User: A leucine offers its backbone for hydrogen bonding on a strand of pyridoxamine 5'-phosphate oxidase from Novispirillum itersonii. What does a nanobody need in order to fit the surface around it?

The target sequence is: MSDLPAIRPPILPLSDAVLSFIASCGSIRLASRTAAFRPIAARGLSVVVADRSSGLLRVCVSTPGCRPLLEAVQDSGTLAVALSQPLTHRSLQIKGRDAVLTGIQPEDRDQIDRLRRIMALDLRELGYDTSLTDSFWKAAEDPLTGITFTAAALFDQTPGPAAGSAIDGRTGPSLP

The starting nanobody is: EVQLVESGGGLVQAGGSLRLSCVASGIILSIYSMAWYRQPPGNERDWVATIFRSSTFYADSVKGRFTVSRDNAKNTLYLQMNSLEPEDTATYYCWDFSKGIWGQGTLVTVSS

Predicted structure:
């Protein structure tokens, strides 16, 4: 293998294509675990780039609606983010590290509004009643918390032969 | 019972500096993610900065001008505010993400 020093690279470079895919995903699922390894899952409202050069992303969640997840993140610093486009089934998992609770900024709310519109259009195209997600989006009216984390690994989760494969951050997930 | 008490606010001219303090009791600040928020008159509370262990994070509007820190021995959170602008006028609160507890706030007024 390599004779590289023990110090690992601090970030996973993310291309414009990958960041554009992340920003277009209306389905955001979050997972973490407590210090006792109890798994916790929740739904996210948005994902934004917090600092591209540092590889930092931020997810936005309802504070009261996601309290167990927020506690688990504080316990372990771990976060996994599963993203998908309902219309295309393209899906990506981001394995995060060094996750920290932060606040949000205006761009987080702007992205929530954008994703609500994208989800409504996708559901309509698939033949679903767009009101199906109204109770979910009502969570955006709650107090909101950000989870800022370093993207450490990406995995293609699009259904198909490449599902579960690691990807290097330059190319987005497979097409179905 | 958890209490957070902010102090250090006051009237300052634009370009000036202030240092805010938040003394905590009933929790150990070094364990938890702690933040500063601010509420401008007539507006919602906005996130300013977070500190957790050795990591710090800042809202874009204050990056480079404000520094969050803590003194674990005194169980105190600090916010050093430099190059203050009139838009920084707000009541400043410290916040504990774990317990969901606010302090009483300290008013900062920046005159032009």

Advisor: Every structure and effect on binding here is computed, by predicting the complex and scoring its interface, and none is measured. Numbering runs sequentially along each chain, with no antibody scheme.

That leucine is target Leu101. Binder Ser33 hydrogen bonds to its backbone and makes a backbone hydrogen bond to target Gln74, on a helix. Binder Trp47, Thr50, Phe52, Phe57 and Phe97 cover much of the target stretch from Val100 to Gln105.

User: What happens with binder threonine 56 to lysine?

Advisor: The variant is about level with the starting design in the prediction. Neither side chain at this CDR2 position keeps a contact with the target, so the new charge apparently has nothing to act on. The start remains the incumbent, the best design so far.

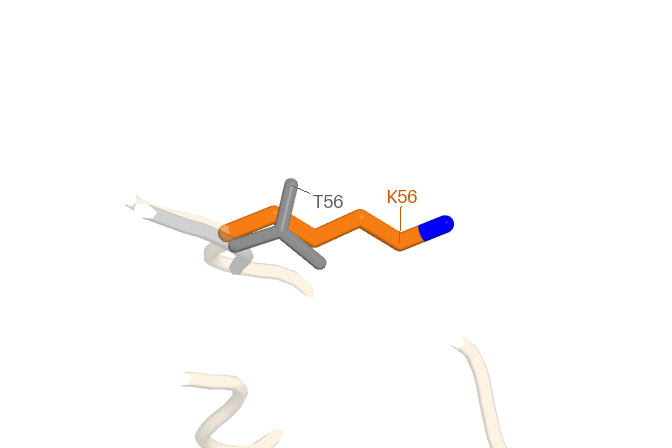
Threonine 56 to lysine, with the old side chain gray and the new one orange; target residues, blue in close-ups, are too distant to appear. Throughout, dashed lines are the polar contacts of just the one model drawn; the description keeps to bonds found in a majority of the models.

User: And phenylalanine 97 to tyrosine, in CDR3?

Advisor: The score hardly separates them, and Phe97 stays. It rests against target Leu101, Thr102 and Thr145, while tyrosine keeps Leu101 and Thr102. The ring seems to do the work, with no evident benefit from the hydroxyl.

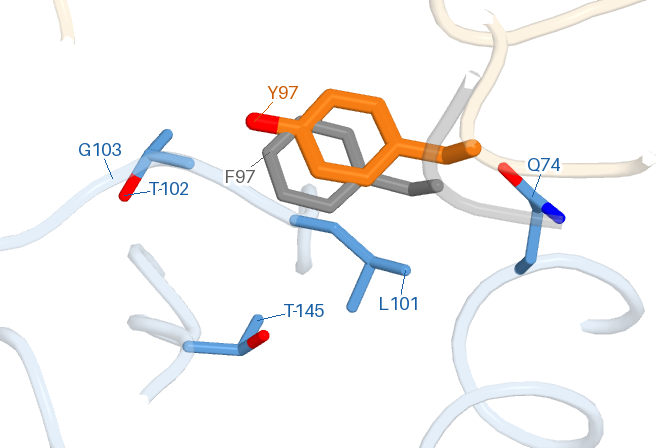
Phenylalanine 97 to tyrosine, near target Leu101, Thr102 and Thr145.

User: How does glycine 100 to proline fare, in the same binder loop?

Advisor: It comes out behind in the prediction and is dropped. Glycine only grazes target Arg67, whereas proline presses against it. Added contact need not help: proline restricts the backbone and may disturb a loop shape that glycine allows.

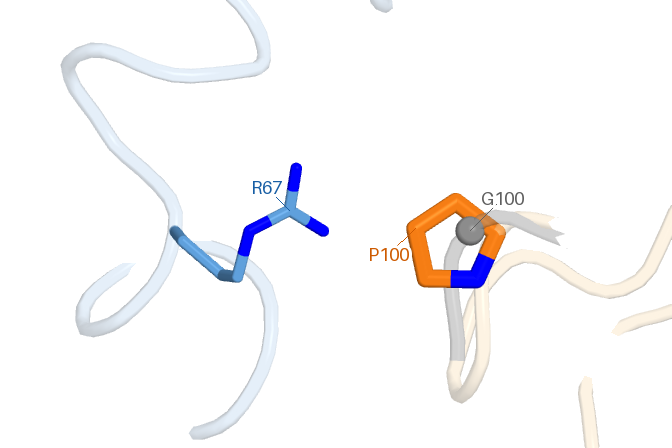
Glycine 100 to proline, beside target Arg67.

User: What about serine 33 to lysine, in CDR1?

Advisor: This variant is far inferior by the score. Serine hydrogen bonds to target Gln74 and Leu101, but with lysine the nanobody cannot be placed reliably. A long, charged side chain probably lacks room so near the strand.

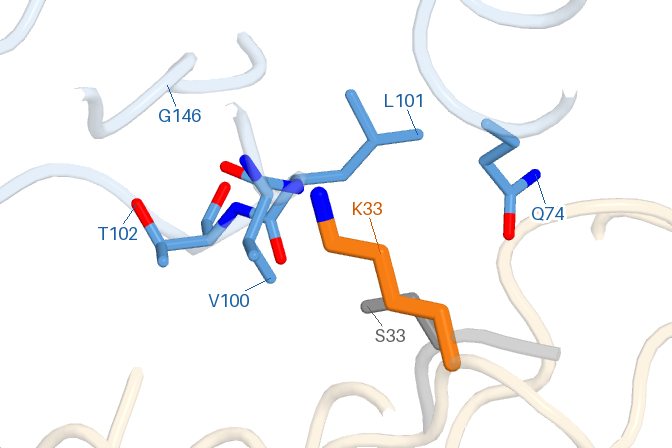
Serine 33 to lysine, laid onto the earlier pose near target Gln74, Val100 and Leu101.

User: Suppose serine 33 to tryptophan, phenylalanine 57 to tyrosine and phenylalanine 97 to aspartate come together.

Advisor: They come out far behind in the prediction, with no dependable arrangement from which to read new contacts. Tryptophan may crowd target Leu101, aspartate replaces the ring against that leucine with a charge, and tyrosine adds a hydroxyl to the ring lying on target Leu56 and Val100. The blame cannot be assigned to any one substitution.

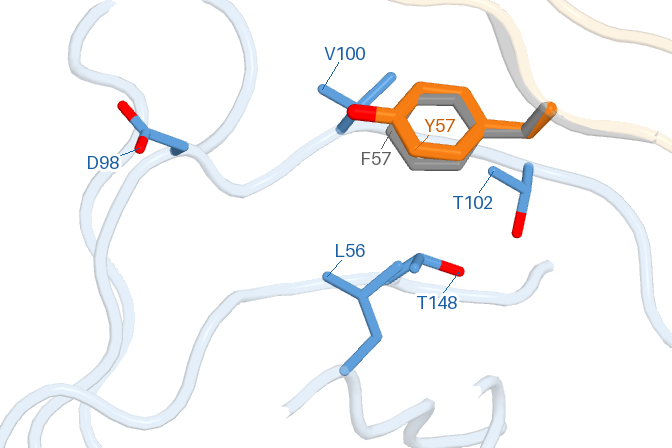
Phenylalanine 57 to tyrosine, laid onto the earlier pose near target Leu56, Val100, Thr102 and Thr148.

User: What does serine 33 to glycine do?

Advisor: By the score it is far inferior, and the binder's placement becomes uncertain. Glycine cannot crowd anything, so bulk is not the only concern here. Losing the hydroxyl that reaches the backbone of target Leu101, or loosening CDR1, could account for it.

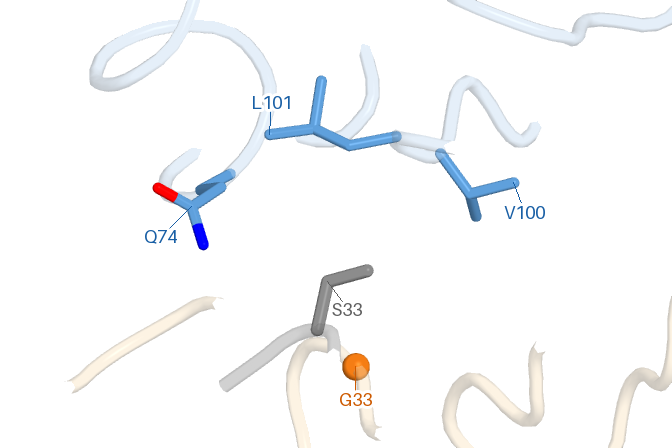
Serine 33 to glycine, with target Gln74, Val100 and Leu101.

User: And phenylalanine 97 to methionine?

Advisor: The prediction puts it far behind the incumbent. The packing against target Leu101, Thr102 and Thr145 gives way to a complex too uncertain to interpret. Since tyrosine is tolerated and flexible methionine is not, this spot seems to need a flat ring beyond mere hydrophobicity.

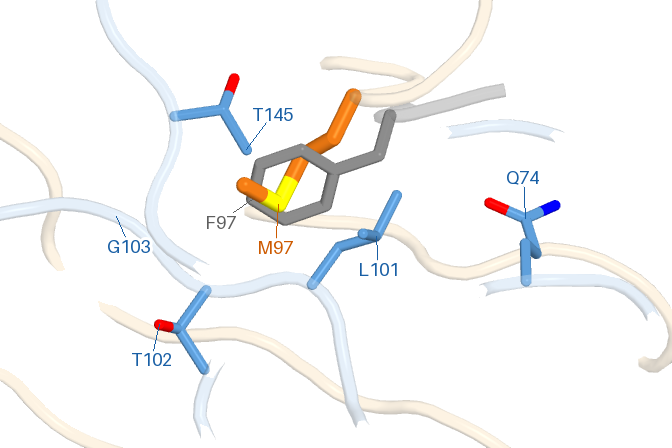
Phenylalanine 97 to methionine, near target Leu101, Thr102 and Thr145.

User: How about phenylalanine 57 to methionine, in CDR2?

Advisor: It is inferior by the score, so the start still stands. Methionine retains target Val100, Thr102 and Thr148 but misses Leu56. The hydrogen bond to target Leu101 passes from binder Ser33 to Thr50, while binder Thr50 and Phe52 lose their packing on target Thr102 and Val100, respectively. A ring may both span this patch and keep its neighbors seated.

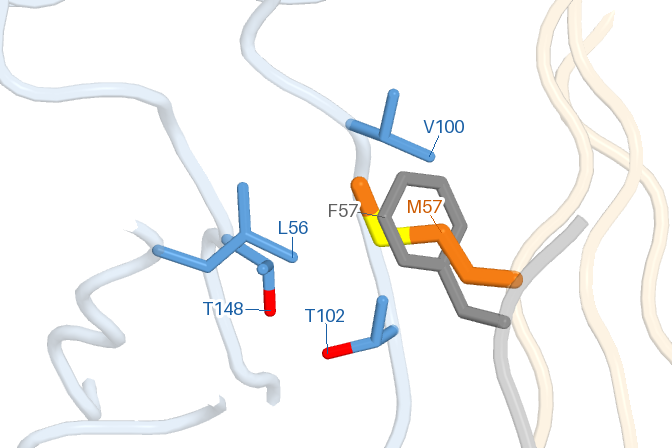
Phenylalanine 57 to methionine, with target Leu56, Val100, Thr102 and Thr148.

User: What comes of tyrosine 32 to histidine, in CDR1?

Advisor: This variant comes out ahead in the prediction and becomes the incumbent. Tyrosine just brushes target Gln74, histidine holds no lasting contact, and binder Ser33 loses its backbone hydrogen bond to Gln74. The contacts do not explain the gain.

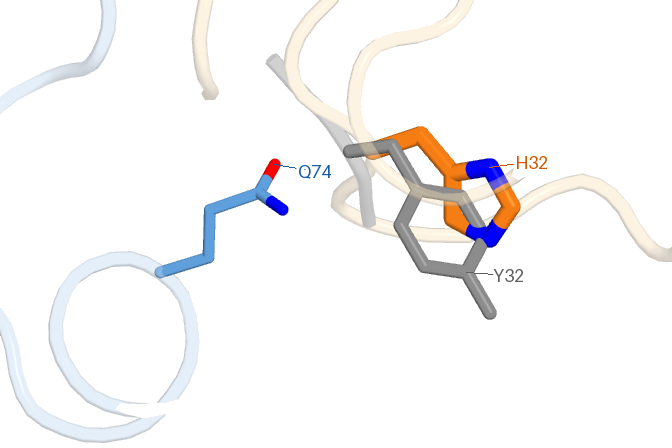
Tyrosine 32 to histidine, near target Gln74.

User: With His32 in place, what about serine 98 to aspartate?

Advisor: It falls behind in the prediction and is set aside. Both CDR3 side chains hydrogen bond to target Gln74, so that bond does not explain the difference. One possibility is that a negative charge is costly to draw out of water here.

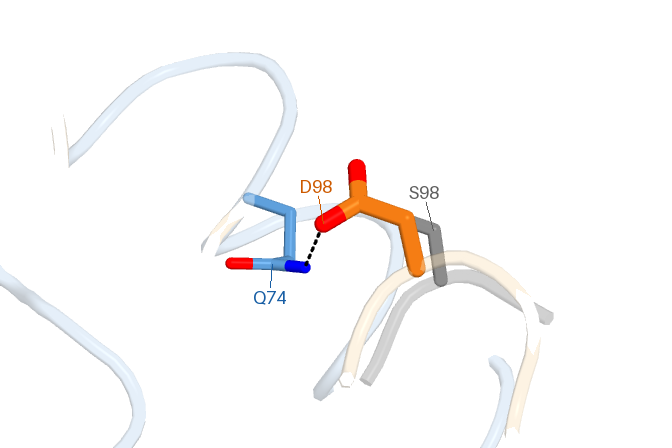
Serine 98 to aspartate, beside target Gln74.

User: And serine 33 to threonine?

Advisor: Threonine is superior by the score and is carried forward. In this background, either residue only lightly touches target Gln74, Val100 and Leu101, but binder Ser98 gains a backbone hydrogen bond to Gln74. Threonine stays small and keeps a hydroxyl, unlike the earlier replacements, and its branch may steady the nearby loops.

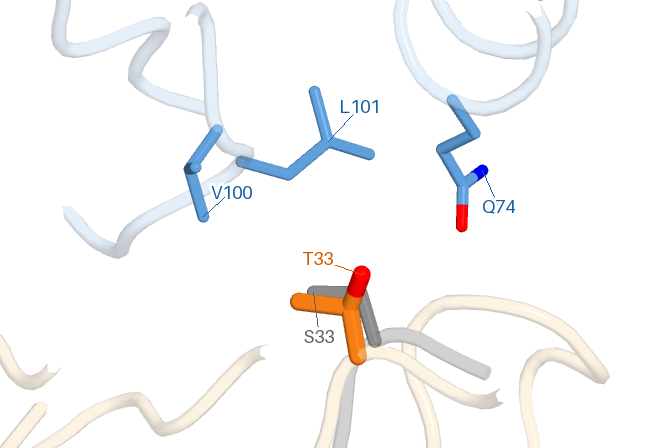
Serine 33 to threonine, with target Gln74, Val100 and Leu101.

User: What if serine 55 to isoleucine, phenylalanine 57 to histidine and serine 98 to lysine are combined?

Advisor: Together they come out ahead in the prediction, giving a new incumbent. Where binder Ser55 has no stable partner, Ile55 lies against target Asp98 and Val100. Binder His57 preserves the ring contacts with target Leu56, Val100, Thr102 and Thr148. Binder Lys98 gives up serine's hydrogen bonds to target Gln74 and merely skims it. The added nonpolar packing is a plausible source of the gain, but no variant isolates it.

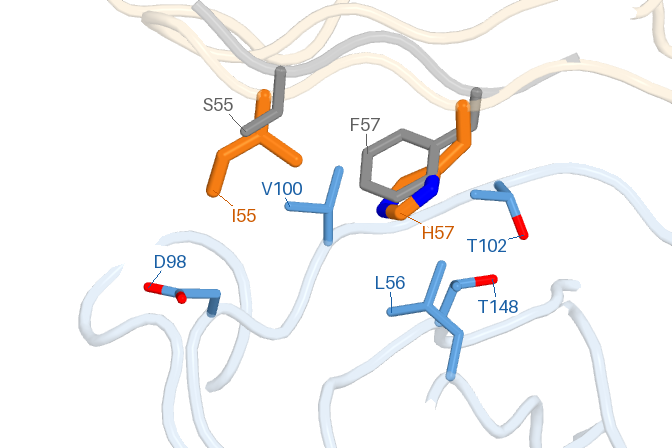
Phenylalanine 57 to histidine and serine 55 to isoleucine, with target Leu56, Asp98, Val100, Thr102 and Thr148.

User: How do alanine 59 to isoleucine, phenylalanine 97 to glutamine and lysine 98 to arginine fare?

Advisor: The combination is far inferior by the score and is not kept. Binder positions 59 and 98 remain in marginal contact with target Gln105 and Gln74, respectively. Binder Gln97 trades the ring's packing on target Leu101 and Thr102 for packing on Gln74 and Val100, with hydrogen bonds to Gln74 and the Leu101 backbone.

Binder Ile55 and His57 lose target Val100 as Thr33 and Thr50 gain it, and target Asp98 passes from binder Ile55 to Phe52. Loss of the ring is a likely cause, given methionine's result at 97, though the other substitutions may contribute.

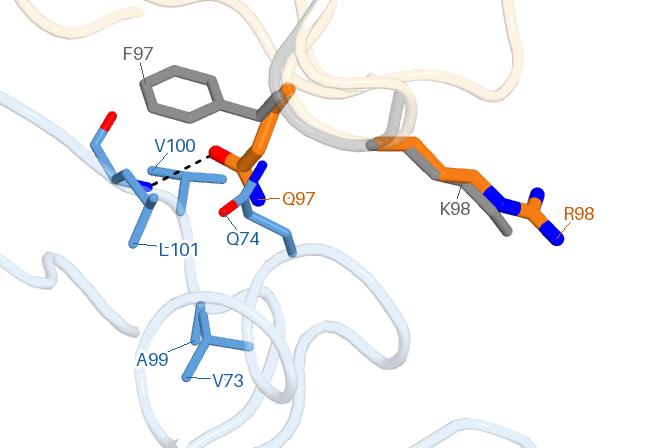
Phenylalanine 97 to glutamine and lysine 98 to arginine, with the old binder laid onto the new pose near target Gln74, Val100 and Leu101.

User: What does phenylalanine 52 to serine do?

Advisor: It roughly ties in the prediction, so the incumbent keeps Phe52. Serine still touches target Val100, as phenylalanine does. This CDR2 ring appears dispensable, perhaps because binder Ile55 and His57 also cover that valine.

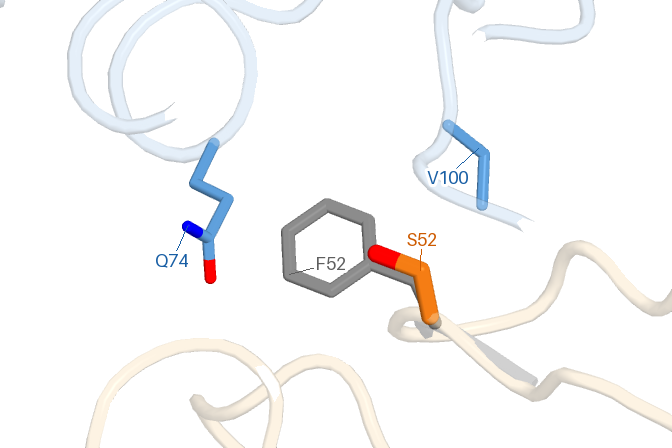
Phenylalanine 52 to serine, with target Gln74 and Val100.

User: And threonine 50 to leucine, with phenylalanine 52 to methionine and alanine 59 to valine?

Advisor: That variant comes out far behind in the prediction, and the nanobody shifts on the target. Binder Leu50 rests on target Leu101, losing threonine's hydrogen bond to that backbone and its contact with Thr102. Binder Met52 loses target Val100, and Val59 only grazes target Ile104 and Gln105.

Binder Trp47 leaves target Gln105, and Ile55 leaves target Asp98 and Val100. New contacts from binder Thr33 to target Gln74, and binder Tyr37 to target Thr63 and Pro143, do not compensate. A bulkier residue without a hydroxyl at 50 may displace the binder, but these substitutions cannot be separated.

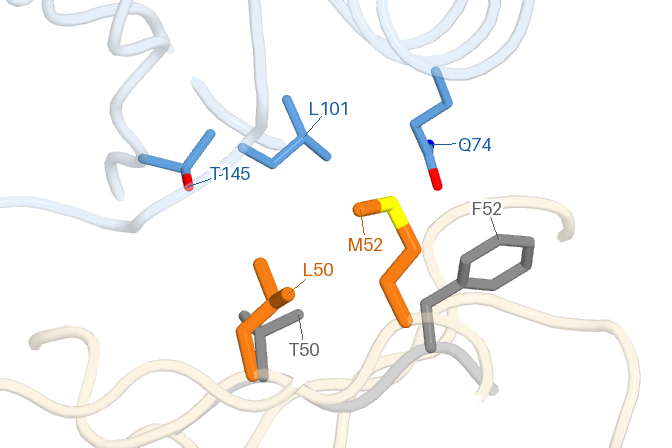
Threonine 50 to leucine and phenylalanine 52 to methionine, with the old binder laid onto the new pose near target Gln74, Leu101 and Thr145.

User: Which design is best overall, and what does this target want?

Advisor: The best carries tyrosine 32 to histidine, serine 33 to threonine, serine 55 to isoleucine, phenylalanine 57 to histidine and serine 98 to lysine. It is far superior to the start by the score, with a confidently predicted interface.

Its sequence is: EVQLVESGGGLVQAGGSLRLSCVASGIILSIHTMAWYRQPPGNERDWVATIFRSITHYADSVKGRFTVSRDNAKNTLYLQMNSLEPEDTATYYCWDFKKGIWGQGTLVTVSS

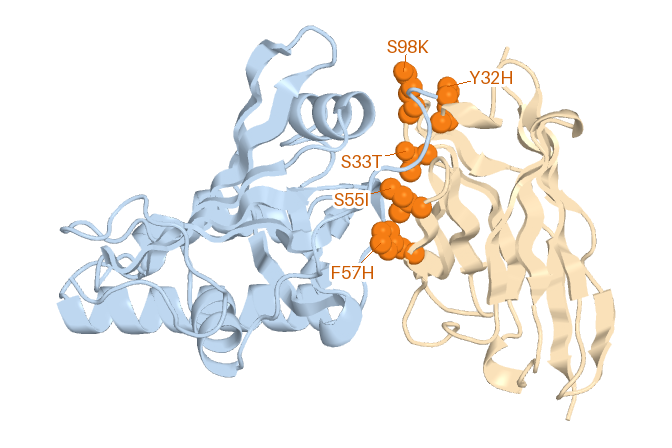
The final complex, with the target pale blue, the binder pale orange and side chains that differ from the start as orange spheres.

The predictions favor covering the target from Val100 to Gln105. They prefer rings at binder 97, against target Leu101 and Thr102, and at binder 57, reaching target Leu56. Small hydroxyl-bearing residues suit binder 33 and probably 50, where threonine hydrogen bonds to the Leu101 backbone. Binder Trp47 and Asp60 hold the Gln105 end, though neither is varied. Histidine is favored at binder 32 for unclear reasons, while Ile55, His57 and Lys98 are favored only as a group.

The predictions disfavor lysine or glycine at binder 33, methionine at 57 or 97, aspartate at 98 and proline at 100. They also give no reward for new hydrogen bonds in the variants that disrupt the packing along the strand.